Substitutions in a nanobody directed at an ABC transporter domain

The target was an ABC transporter domain-containing protein, and the sequence used may represent just one of its domains.

Target sequence: MAAEVLLEARGLSKEYSAGTRVVDDVSFTIARGETLGLVGESGSGKSTVARMLLRLIEPSAGSLQYNGIDLLAAGPLQLRSMRRRMQIVFQDPFAALNPRMRVREILAEPFRIHGESHSATEGRLAAMLHEVDLEPEALNRFPHEFSGGQRQRINIARALALKPEFVVLDEPVSALDVSVGAQVVNLLKELQRTYGLTYLFISHSMPLVRYLCDRVAVMRHGRIVEIGNCVEVCDSPTHEYTRGLIAATPEIPHSISPNPM

The binder was a 120-residue nanobody (VHH), numbered here sequentially along the chain rather than by an antibody scheme.

Starting nanobody sequence: QVQLQESGGGLVQAGGSLRLSCAASGRTSRIVAIAWFRQTPGKEREFVAAIFLDKGSKLYADSVKGRLTISRGNAKNTVSLQMNVLKPDDTAVYYCAAIERGIGGEYAYWGQGTQVTVSS

Predicted starting complex, target first:
Amino acid sequence: MAAEVLLEARGLSKEYSAGTRVVDDVSFTIARGETLGLVGESGSGKSTVARMLLRLIEPSAGSLQYNGIDLLAAGPLQLRSMRRRMQIVFQDPFAALNPRMRVREILAEPFRIHGESHSATEGRLAAMLHEVDLEPEALNRFPHEFSGGQRQRINIARALALKPEFVVLDEPVSALDVSVGAQVVNLLKELQRTYGLTYLFISHSMPLVRYLCDRVAVMRHGRIVEIGNCVEVCDSPTHEYTRGLIAATPEIPHSISPNPM
Amino acid sequence: QVQLQESGGGLVQAGGSLRLSCAASGRTSRIVAIAWFRQTPGKEREFVAAIFLDKGSKLYADSVKGRLTISRGNAKNTVSLQMNVLKPDDTAVYYCAAIERGIGGEYAYWGQGTQVTVSS
Repeated sequence: MAAEVLLEARGLSKEYSAGTRVVDDVSFTIARGETLGLVGESGSGKSTVARMLLRLIEPSAGSLQYNGIDLLAAGPLQLRSMRRRMQIVFQDPFAALNPRMRVREILAEPFRIHGESHSATEGRLAAMLHEVDLEPEALNRFPHEFSGGQRQRINIARALALKPEFVVLDEPVSALDVSVGAQVVNLLKELQRTYGLTYLFISHSMPLVRYLCDRVAVMRHGRIVEIGNCVEVCDSPTHEYTRGLIAATPEIPHSISPNPM
Repeated sequence: QVQLQESGGGLVQAGGSLRLSCAASGRTSRIVAIAWFRQTPGKEREFVAAIFLDKGSKLYADSVKGRLTISRGNAKNTVSLQMNVLKPDDTAVYYCAAIERGIGGEYAYWGQGTQVTVSS
């Protein structure tokens, strides 16, 4: 039977200047607990789609439902409440972390923004680090004292602070070397399994998509050209653009393969 | 459901010591950390210390660093807070709290509290 739909986009479009649509009639659903991959070359519209889903950018056309609620009709208070349930992890972990803040301040930020600073006790912040395999001592350190992979773990912990249901992963490992990126992808996979998170995984790496995603949507020039079961799309693509993406992708590193359990 | 029971509170003279204990019972398999808080009348609860049960990693508030020691007890799911060189300002109700495994690190369970009174 079909899994519960968490997010539904129908005919999403975005036009910034006359006659040019950067996203053109994009439709998809994401089931609760699913990872949907969104792939394509730079400039294909992937980041614009992600921003429209979070209502950071207003769509020019289409409809968008989250948990059965019309996101495009949501007022400012309702939208703020929904943004607690929806989060994004960006590509560059160093640029995403304020270098003048200690980790404790970085992790406390979501609580402060949502008027919940009283909840950001040291024990709680340390437990958030524990979930991403970092020790409590990290709370007193600055971002430059960590590797790129550790900074991305801190960024993930911040994104999960308010216990979101849905997380956009916007090229979350593209700035990391392959082996470090594999460790971060394995963390994201374990967090999803343990807590039932729903992901939109934006990437240009077909091996990572094949490893992490249940389904994949392939974007070209603002349109989805192919969408379906990840293994089927990766192994038996029906669109020439998809075949080209797969053919251009290097072999998946052994370090991404999970150990048993 | 998890239940937490504090013990070991009481009256002590300044400079003295007390050892508090927190025993967790019930469905404890999901508990990742036990923390101590304290509260004086009219003030909010203040974080004191925490210990993570898997590796024994510890965290202390600056106000108590060097004077208080958190450790695992000998009994299963028991945590101790050794309190040395006590000051009248340490007078408070001490609560243990448990962090359940989960994103966001929420304190899921609280004990009833135990009174510590430090006389001058």

The site on the target centered on a helical stretch from Arg124 to Glu131, with Thr121, Glu122 and Gly123 just before it and Glu135, Pro136, Lys163 and Tyr195 nearby. The starting nanobody met this surface with its CDR2 and CDR3 loops and a few framework residues. All structures and binding effects described here were computed, and none has been checked by experiment. Each design was made from, and compared with, the best one so far, called the reference.

1. The substitution Y107H, in CDR3, was predicted to be neutral. The binder's Tyr107 had hydrogen-bonded to the target's Thr121 and the backbone of Arg124, and had rested against Thr121 and Gly123. Histidine kept no stable contact with the target, which suggested that those hydrogen bonds were dispensable. The starting design remained the reference.

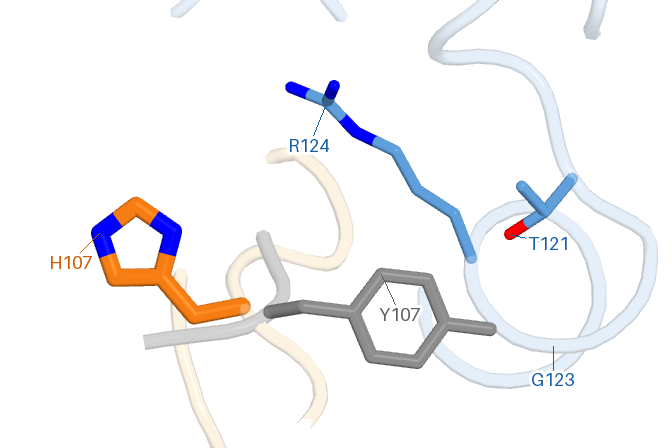
Y107H near target Thr121, Gly123 and Arg124, with the old side chain in gray, the new one in orange and target residues in blue. Only one of the repeated predictions is pictured each time, with dashes for its possible hydrogen bonds; the text counts only contacts that most of the models share.

2. With R101Y, also in CDR3, predicted affinity fell sharply. The binder's Arg101 had only grazed the target's Glu131, Thr194 and Tyr195, and the tyrosine variant could not be placed reliably on the target. A flexible, positive side chain may suit the neighborhood of Glu131 better than a rigid ring. Arginine was kept.

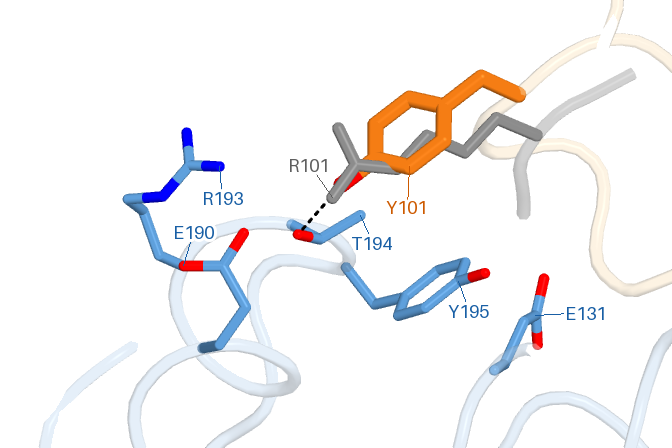
R101Y with target Glu131, Glu190, Arg193, Thr194 and Tyr195.

3. Y107F left predicted affinity essentially unchanged. Without the hydroxyl, the binder's ring made no hydrogen bonds but still lay against the target's Gly123 and Arg124. As with histidine, tyrosine's polar contacts appeared to matter little, and the reference stayed as it was.

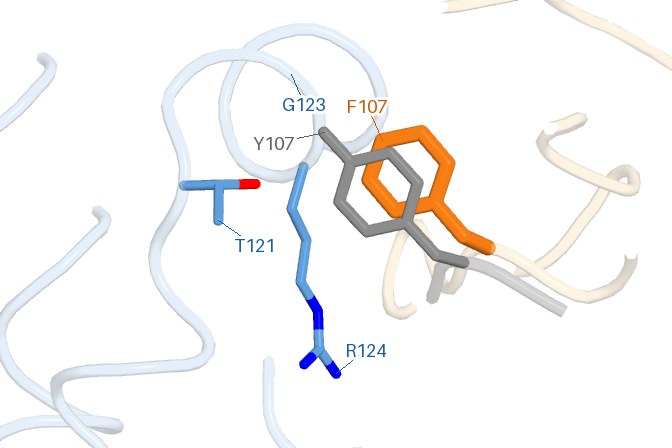
Y107F beside target Thr121, Gly123 and Arg124.

4. I103Y was predicted to impair binding severely. In CDR3, Ile103 had leaned on the target's Lys163 and Tyr195. No trustworthy binding arrangement emerged for tyrosine, so there were no new contacts to inspect, though the larger ring may have been too bulky for this spot. It was not adopted.

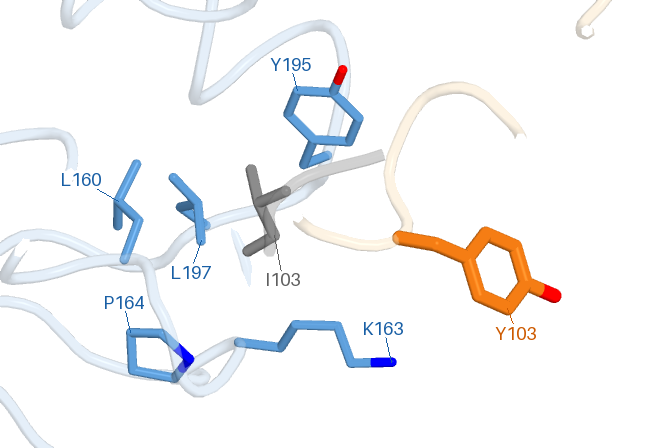
I103Y laid onto the earlier design's pose, with target Leu160, Lys163, Pro164, Tyr195 and Leu197.

5. The design carrying V32I, in CDR1, was predicted to bind more tightly. The binder's Val32 had made no lasting contact, whereas isoleucine reached the target's His130. One extra carbon probably closed a small gap while preserving the branched, hydrophobic character of the position. This design became the reference.

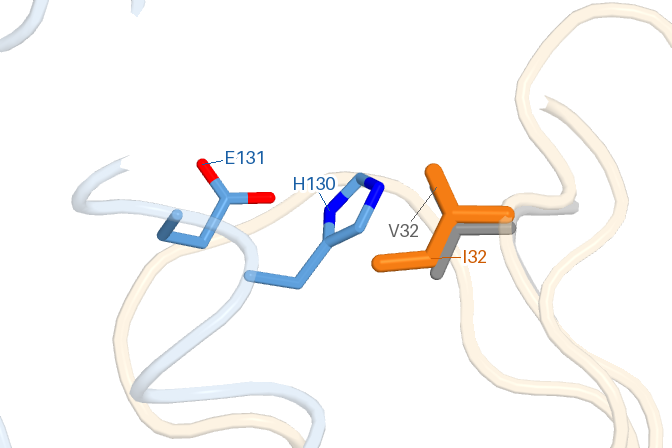
V32I next to target His130 and Glu131.

6. For G105T, in CDR3, the predicted effect was negative. Gly105 had only brushed the target's Arg124, Ala127 and Met128, while threonine hydrogen-bonded to the first and pressed against the other two. Although two hydrogen bonds also appeared elsewhere, the binder lost the contacts of Ile32 with His130 and Ile99 with Ala127, and a backbone hydrogen bond from Gly102 to Tyr195. Making room for a side chain seemed to disturb the surrounding fit, and glycine stayed.

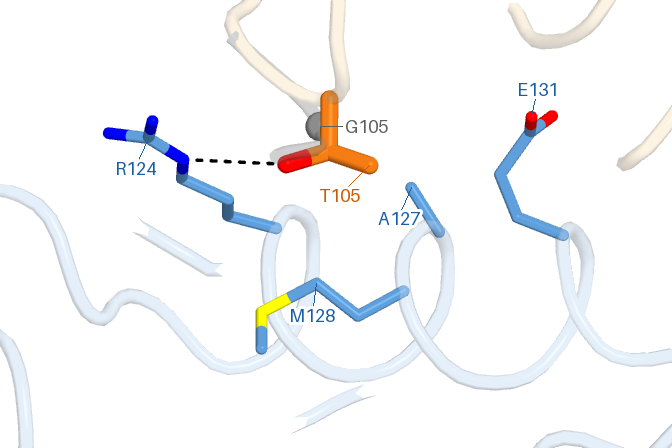
G105T facing target Arg124, Ala127, Met128 and Glu131.

7. Predicted affinity rose with A33L/I103N. In CDR1, Ala33 had no persistent contact, and leucine only skimmed the target's Gly123. In CDR3, asparagine traded isoleucine's nonpolar contacts with Leu160, Lys163 and Tyr195 for a hydrogen bond to Lys163. The binder's Gly102 and Gly104 gained backbone hydrogen bonds to the target's Glu131 and Tyr195, respectively, while framework Phe37 and Phe47 lost contacts. CDR3 may have settled into a better position, but neither substitution was tried alone, so the credit could not be divided. Both entered the reference.

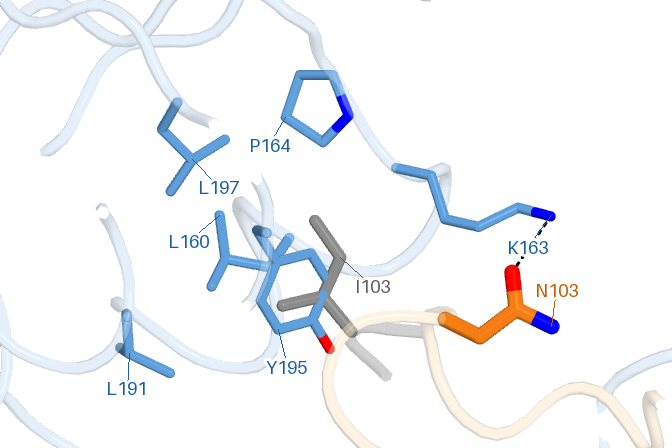
I103N among target Leu160, Lys163, Pro164, Leu191, Tyr195 and Leu197.

8. I99Y, in CDR3, was predicted to be strongly deleterious. Tyrosine preserved isoleucine's contact with the target's Ala127 and added both packing and a hydrogen bond with Glu131. Other contacts appeared too, although the binder's Asp54 no longer packed against His130. These changes did not readily explain so large a loss; perhaps the ring was hard to accommodate against the helix. Ile99 was retained.

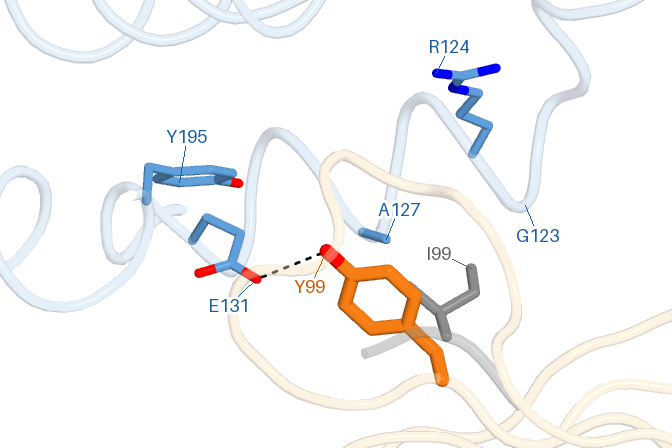
I99Y with target Gly123, Arg124, Ala127, Glu131 and Tyr195.

9. The G105T/E106K design was predicted to bind far more weakly. Threonine again lay against the target's Ala127 and Met128, with a backbone hydrogen bond to Arg124. The binder's Glu106 had formed salt bridges with Arg124 and Lys163, and lysine lost both while bringing a positive charge near these two positive residues. The backbone hydrogen bonds from Gly102 to Glu131 and Gly104 to Tyr195 also disappeared. Repulsion was a plausible contributor, but G105T had been unfavorable by itself and E106K was never isolated. Neither was carried forward.

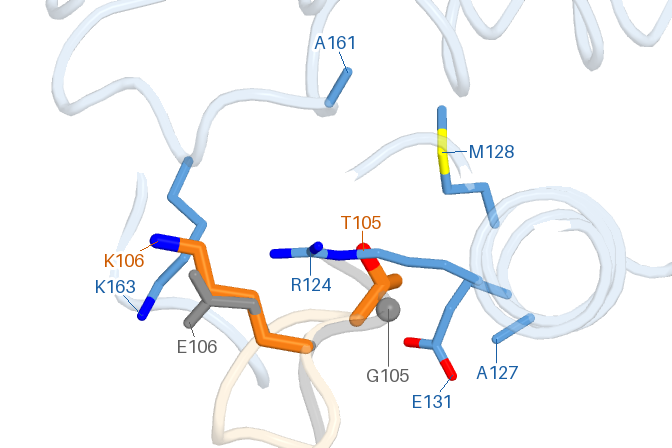
G105T/E106K with target Arg124, Ala127, Met128, Glu131, Ala161 and Lys163.

10. N103D lowered predicted affinity steeply. A negative charge might seem a natural partner for the target's Lys163, yet aspartate scarcely reached the residue to which asparagine had hydrogen-bonded. The binder's Gly104 also lost its backbone hydrogen bond to Tyr195. Aspartate may have paid the cost of shedding water without gaining a salt bridge in return. Asparagine stayed.

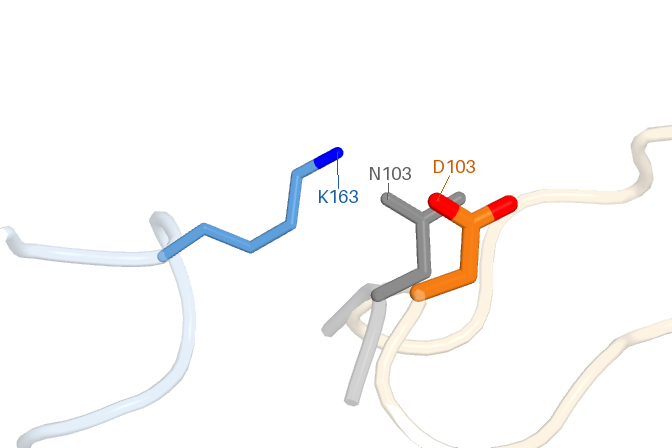
N103D beside target Lys163.

11. Y107L had a strongly negative predicted effect. In this reference, the binder's Tyr107 made only glancing contact with the target's Thr121 and Gly123. Leucine made no consistent contact, and the packing of Asp54 against His130 was lost. Direct contacts explained little, but because histidine and phenylalanine had been tolerated in the starting design, a flat aromatic ring might help support CDR3. The reference was unchanged.

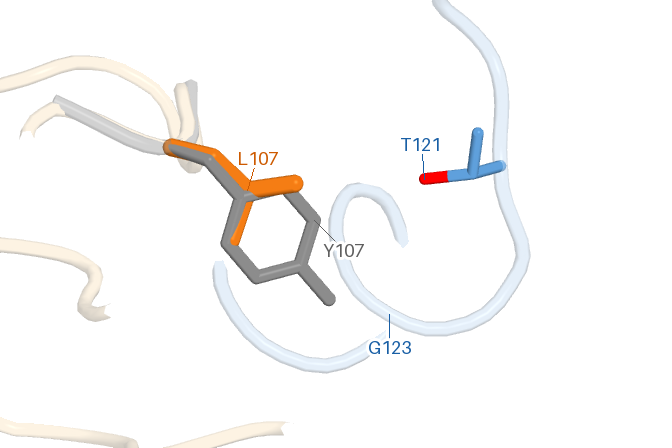
Y107L near target Thr121 and Gly123.

12. Together, G104L/Y107S were predicted to impair binding greatly. The binder's Gly104 had made backbone hydrogen bonds to the target's Arg124 and Tyr195. Leucine kept only the latter, while packing against Glu131, Leu160 and Tyr195. Ser107 had no regular contact, and Arg101 came away from the target's Thr194. Either the added bulk at 104 or the missing ring at 107 could have been responsible, and both substitutions were dropped.

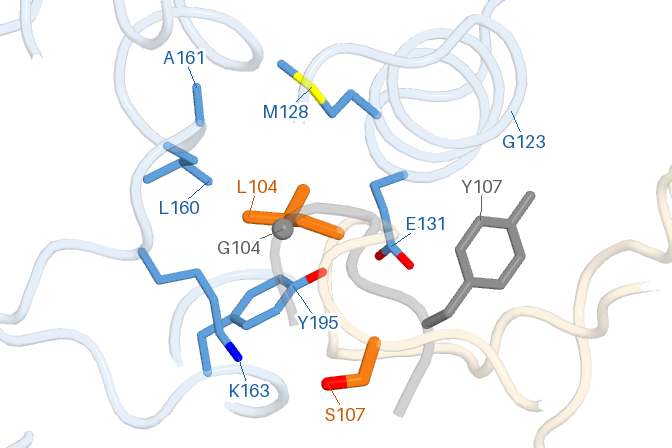
G104L/Y107S with target Gly123, Met128, Glu131, Leu160, Ala161, Lys163 and Tyr195.

13. S57A, in CDR2, made no appreciable difference to predicted affinity. Serine had hydrogen-bonded to the target's Glu135 and rested on Pro136, whereas alanine merely approached Pro136. The binder's Lys55 also lost its salt bridge with Glu135. These polar contacts apparently contributed little, perhaps because water could replace them. The reference kept serine.

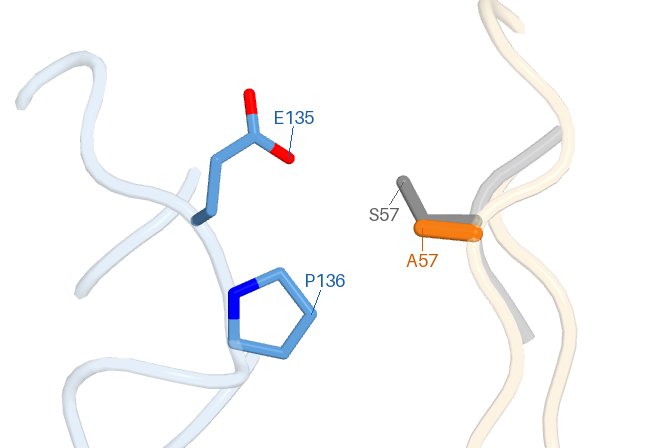
S57A next to target Glu135 and Pro136.

14. G104P was predicted to improve binding. Glycine's backbone hydrogen bonds to the target's Arg124 and Tyr195 gave way to a proline ring nestled against Ala127, Met128, Glu131 and Tyr195. Arg124 gained a backbone hydrogen bond from the binder's Gly105 and a contact with Tyr107, while losing its packing with Glu106. Proline probably filled a shallow hollow and also stiffened CDR3 in a suitable shape. This design became the reference.

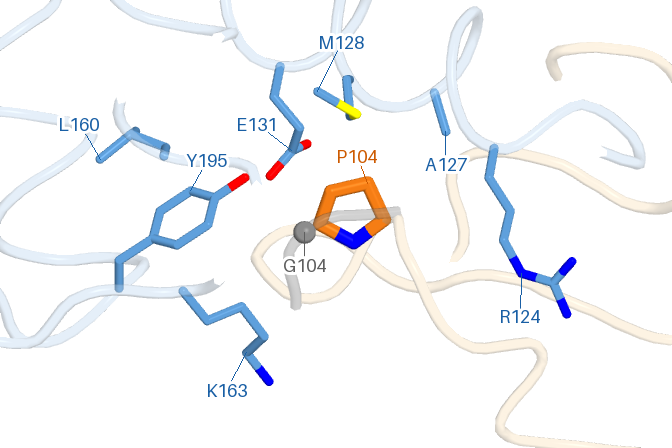
G104P among target Arg124, Ala127, Met128, Glu131, Leu160, Lys163 and Tyr195.

15. Predicted affinity dropped substantially with P104A. Alanine still touched the target's Ala127 and Met128 but fell short of Glu131 and Tyr195, and a new contact between the binder's Ile32 and Glu131 did not compensate. Both the filling of the hollow and the backbone restraint were probably reduced, so proline was kept.

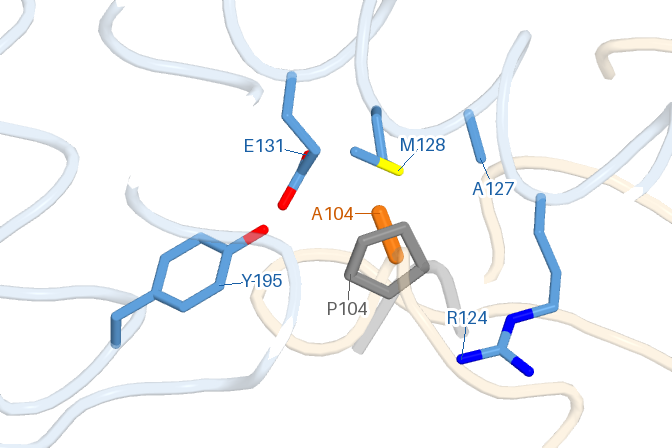
P104A facing target Arg124, Ala127, Met128, Glu131 and Tyr195.

16. P104I was predicted to be highly deleterious. Isoleucine touched the same target residues as proline, namely Ala127, Met128, Glu131 and Tyr195, but the binder's Gly102 lost its backbone hydrogen bond to Glu131. Reaching these residues was evidently not enough, which pointed to proline's compact shape and constrained backbone as its advantage. Proline remained in the reference.

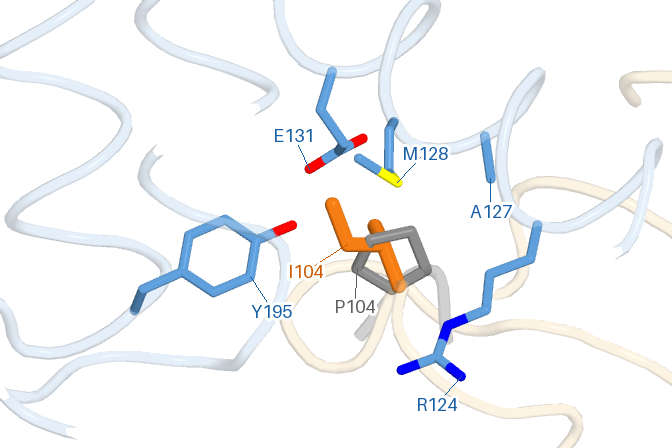
P104I with target Arg124, Ala127, Met128, Glu131 and Tyr195.

17. With D54E, in CDR2, the nanobody was predicted to bind much more weakly. Aspartate had both hydrogen-bonded to and packed against the target's His130, while glutamate held no stable contact. The charge was the same, so the extra methylene most likely put the carboxylate out of position. Asp54 was retained.

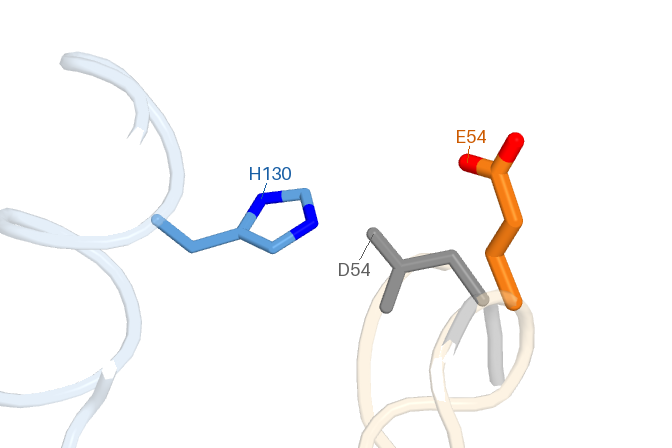
D54E beside target His130.

The best design overall was design 14, which carried V32I/A33L/I103N/G104P. It was predicted to bind far more tightly than the starting nanobody, and its interface was modeled with confidence.

Final nanobody sequence: QVQLQESGGGLVQAGGSLRLSCAASGRTSRIILIAWFRQTPGKEREFVAAIFLDKGSKLYADSVKGRLTISRGNAKNTVSLQMNVLKPDDTAVYYCAAIERGNPGEYAYWGQGTQVTVSS

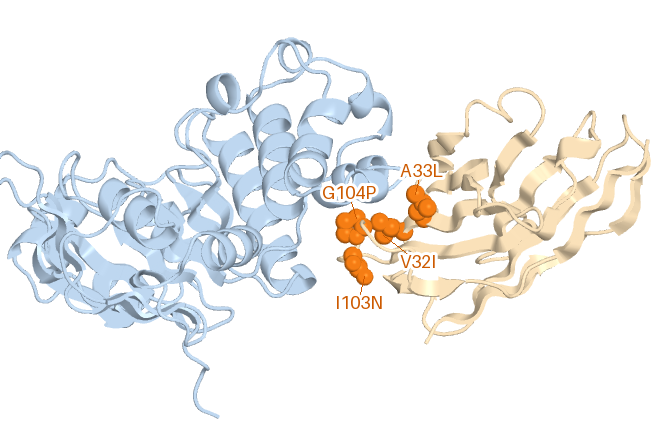
The final complex, with the target in pale blue, the binder in pale orange and the side chains that differ from the start as orange spheres.

For this target, the predictions favored a closely fitted CDR3. Binder position 104 was best served by proline, against the target's Ala127, Met128, Glu131 and Tyr195. Around it, the models preferred isoleucine at 99 on Ala127, arginine at 101 paired with Glu131, neutral asparagine at 103 bonded to Lys163, and glycine at 105, whose backbone bonded to Arg124. Gly102 added a backbone hydrogen bond to Glu131. An aromatic ring at 107 appeared more important than its hydroxyl. The support for Leu33 and Glu106 was less direct, since each position was changed only alongside another.

The target's His130 formed a second focus, where the predictions favored isoleucine at binder position 32 and the short acidic side chain of Asp54. The binder's Phe52 also covered this area but was never varied. The polar contacts with the target's Glu135 looked optional.

The models argued against tyrosine at binder positions 99, 101 and 103, aspartate at 103, alanine or isoleucine in place of Pro104, threonine at 105, leucine at 107, glutamate at 54 and, more tentatively, a positive charge at 106. Added contacts were predicted to help only when the rest of the interface could accommodate them.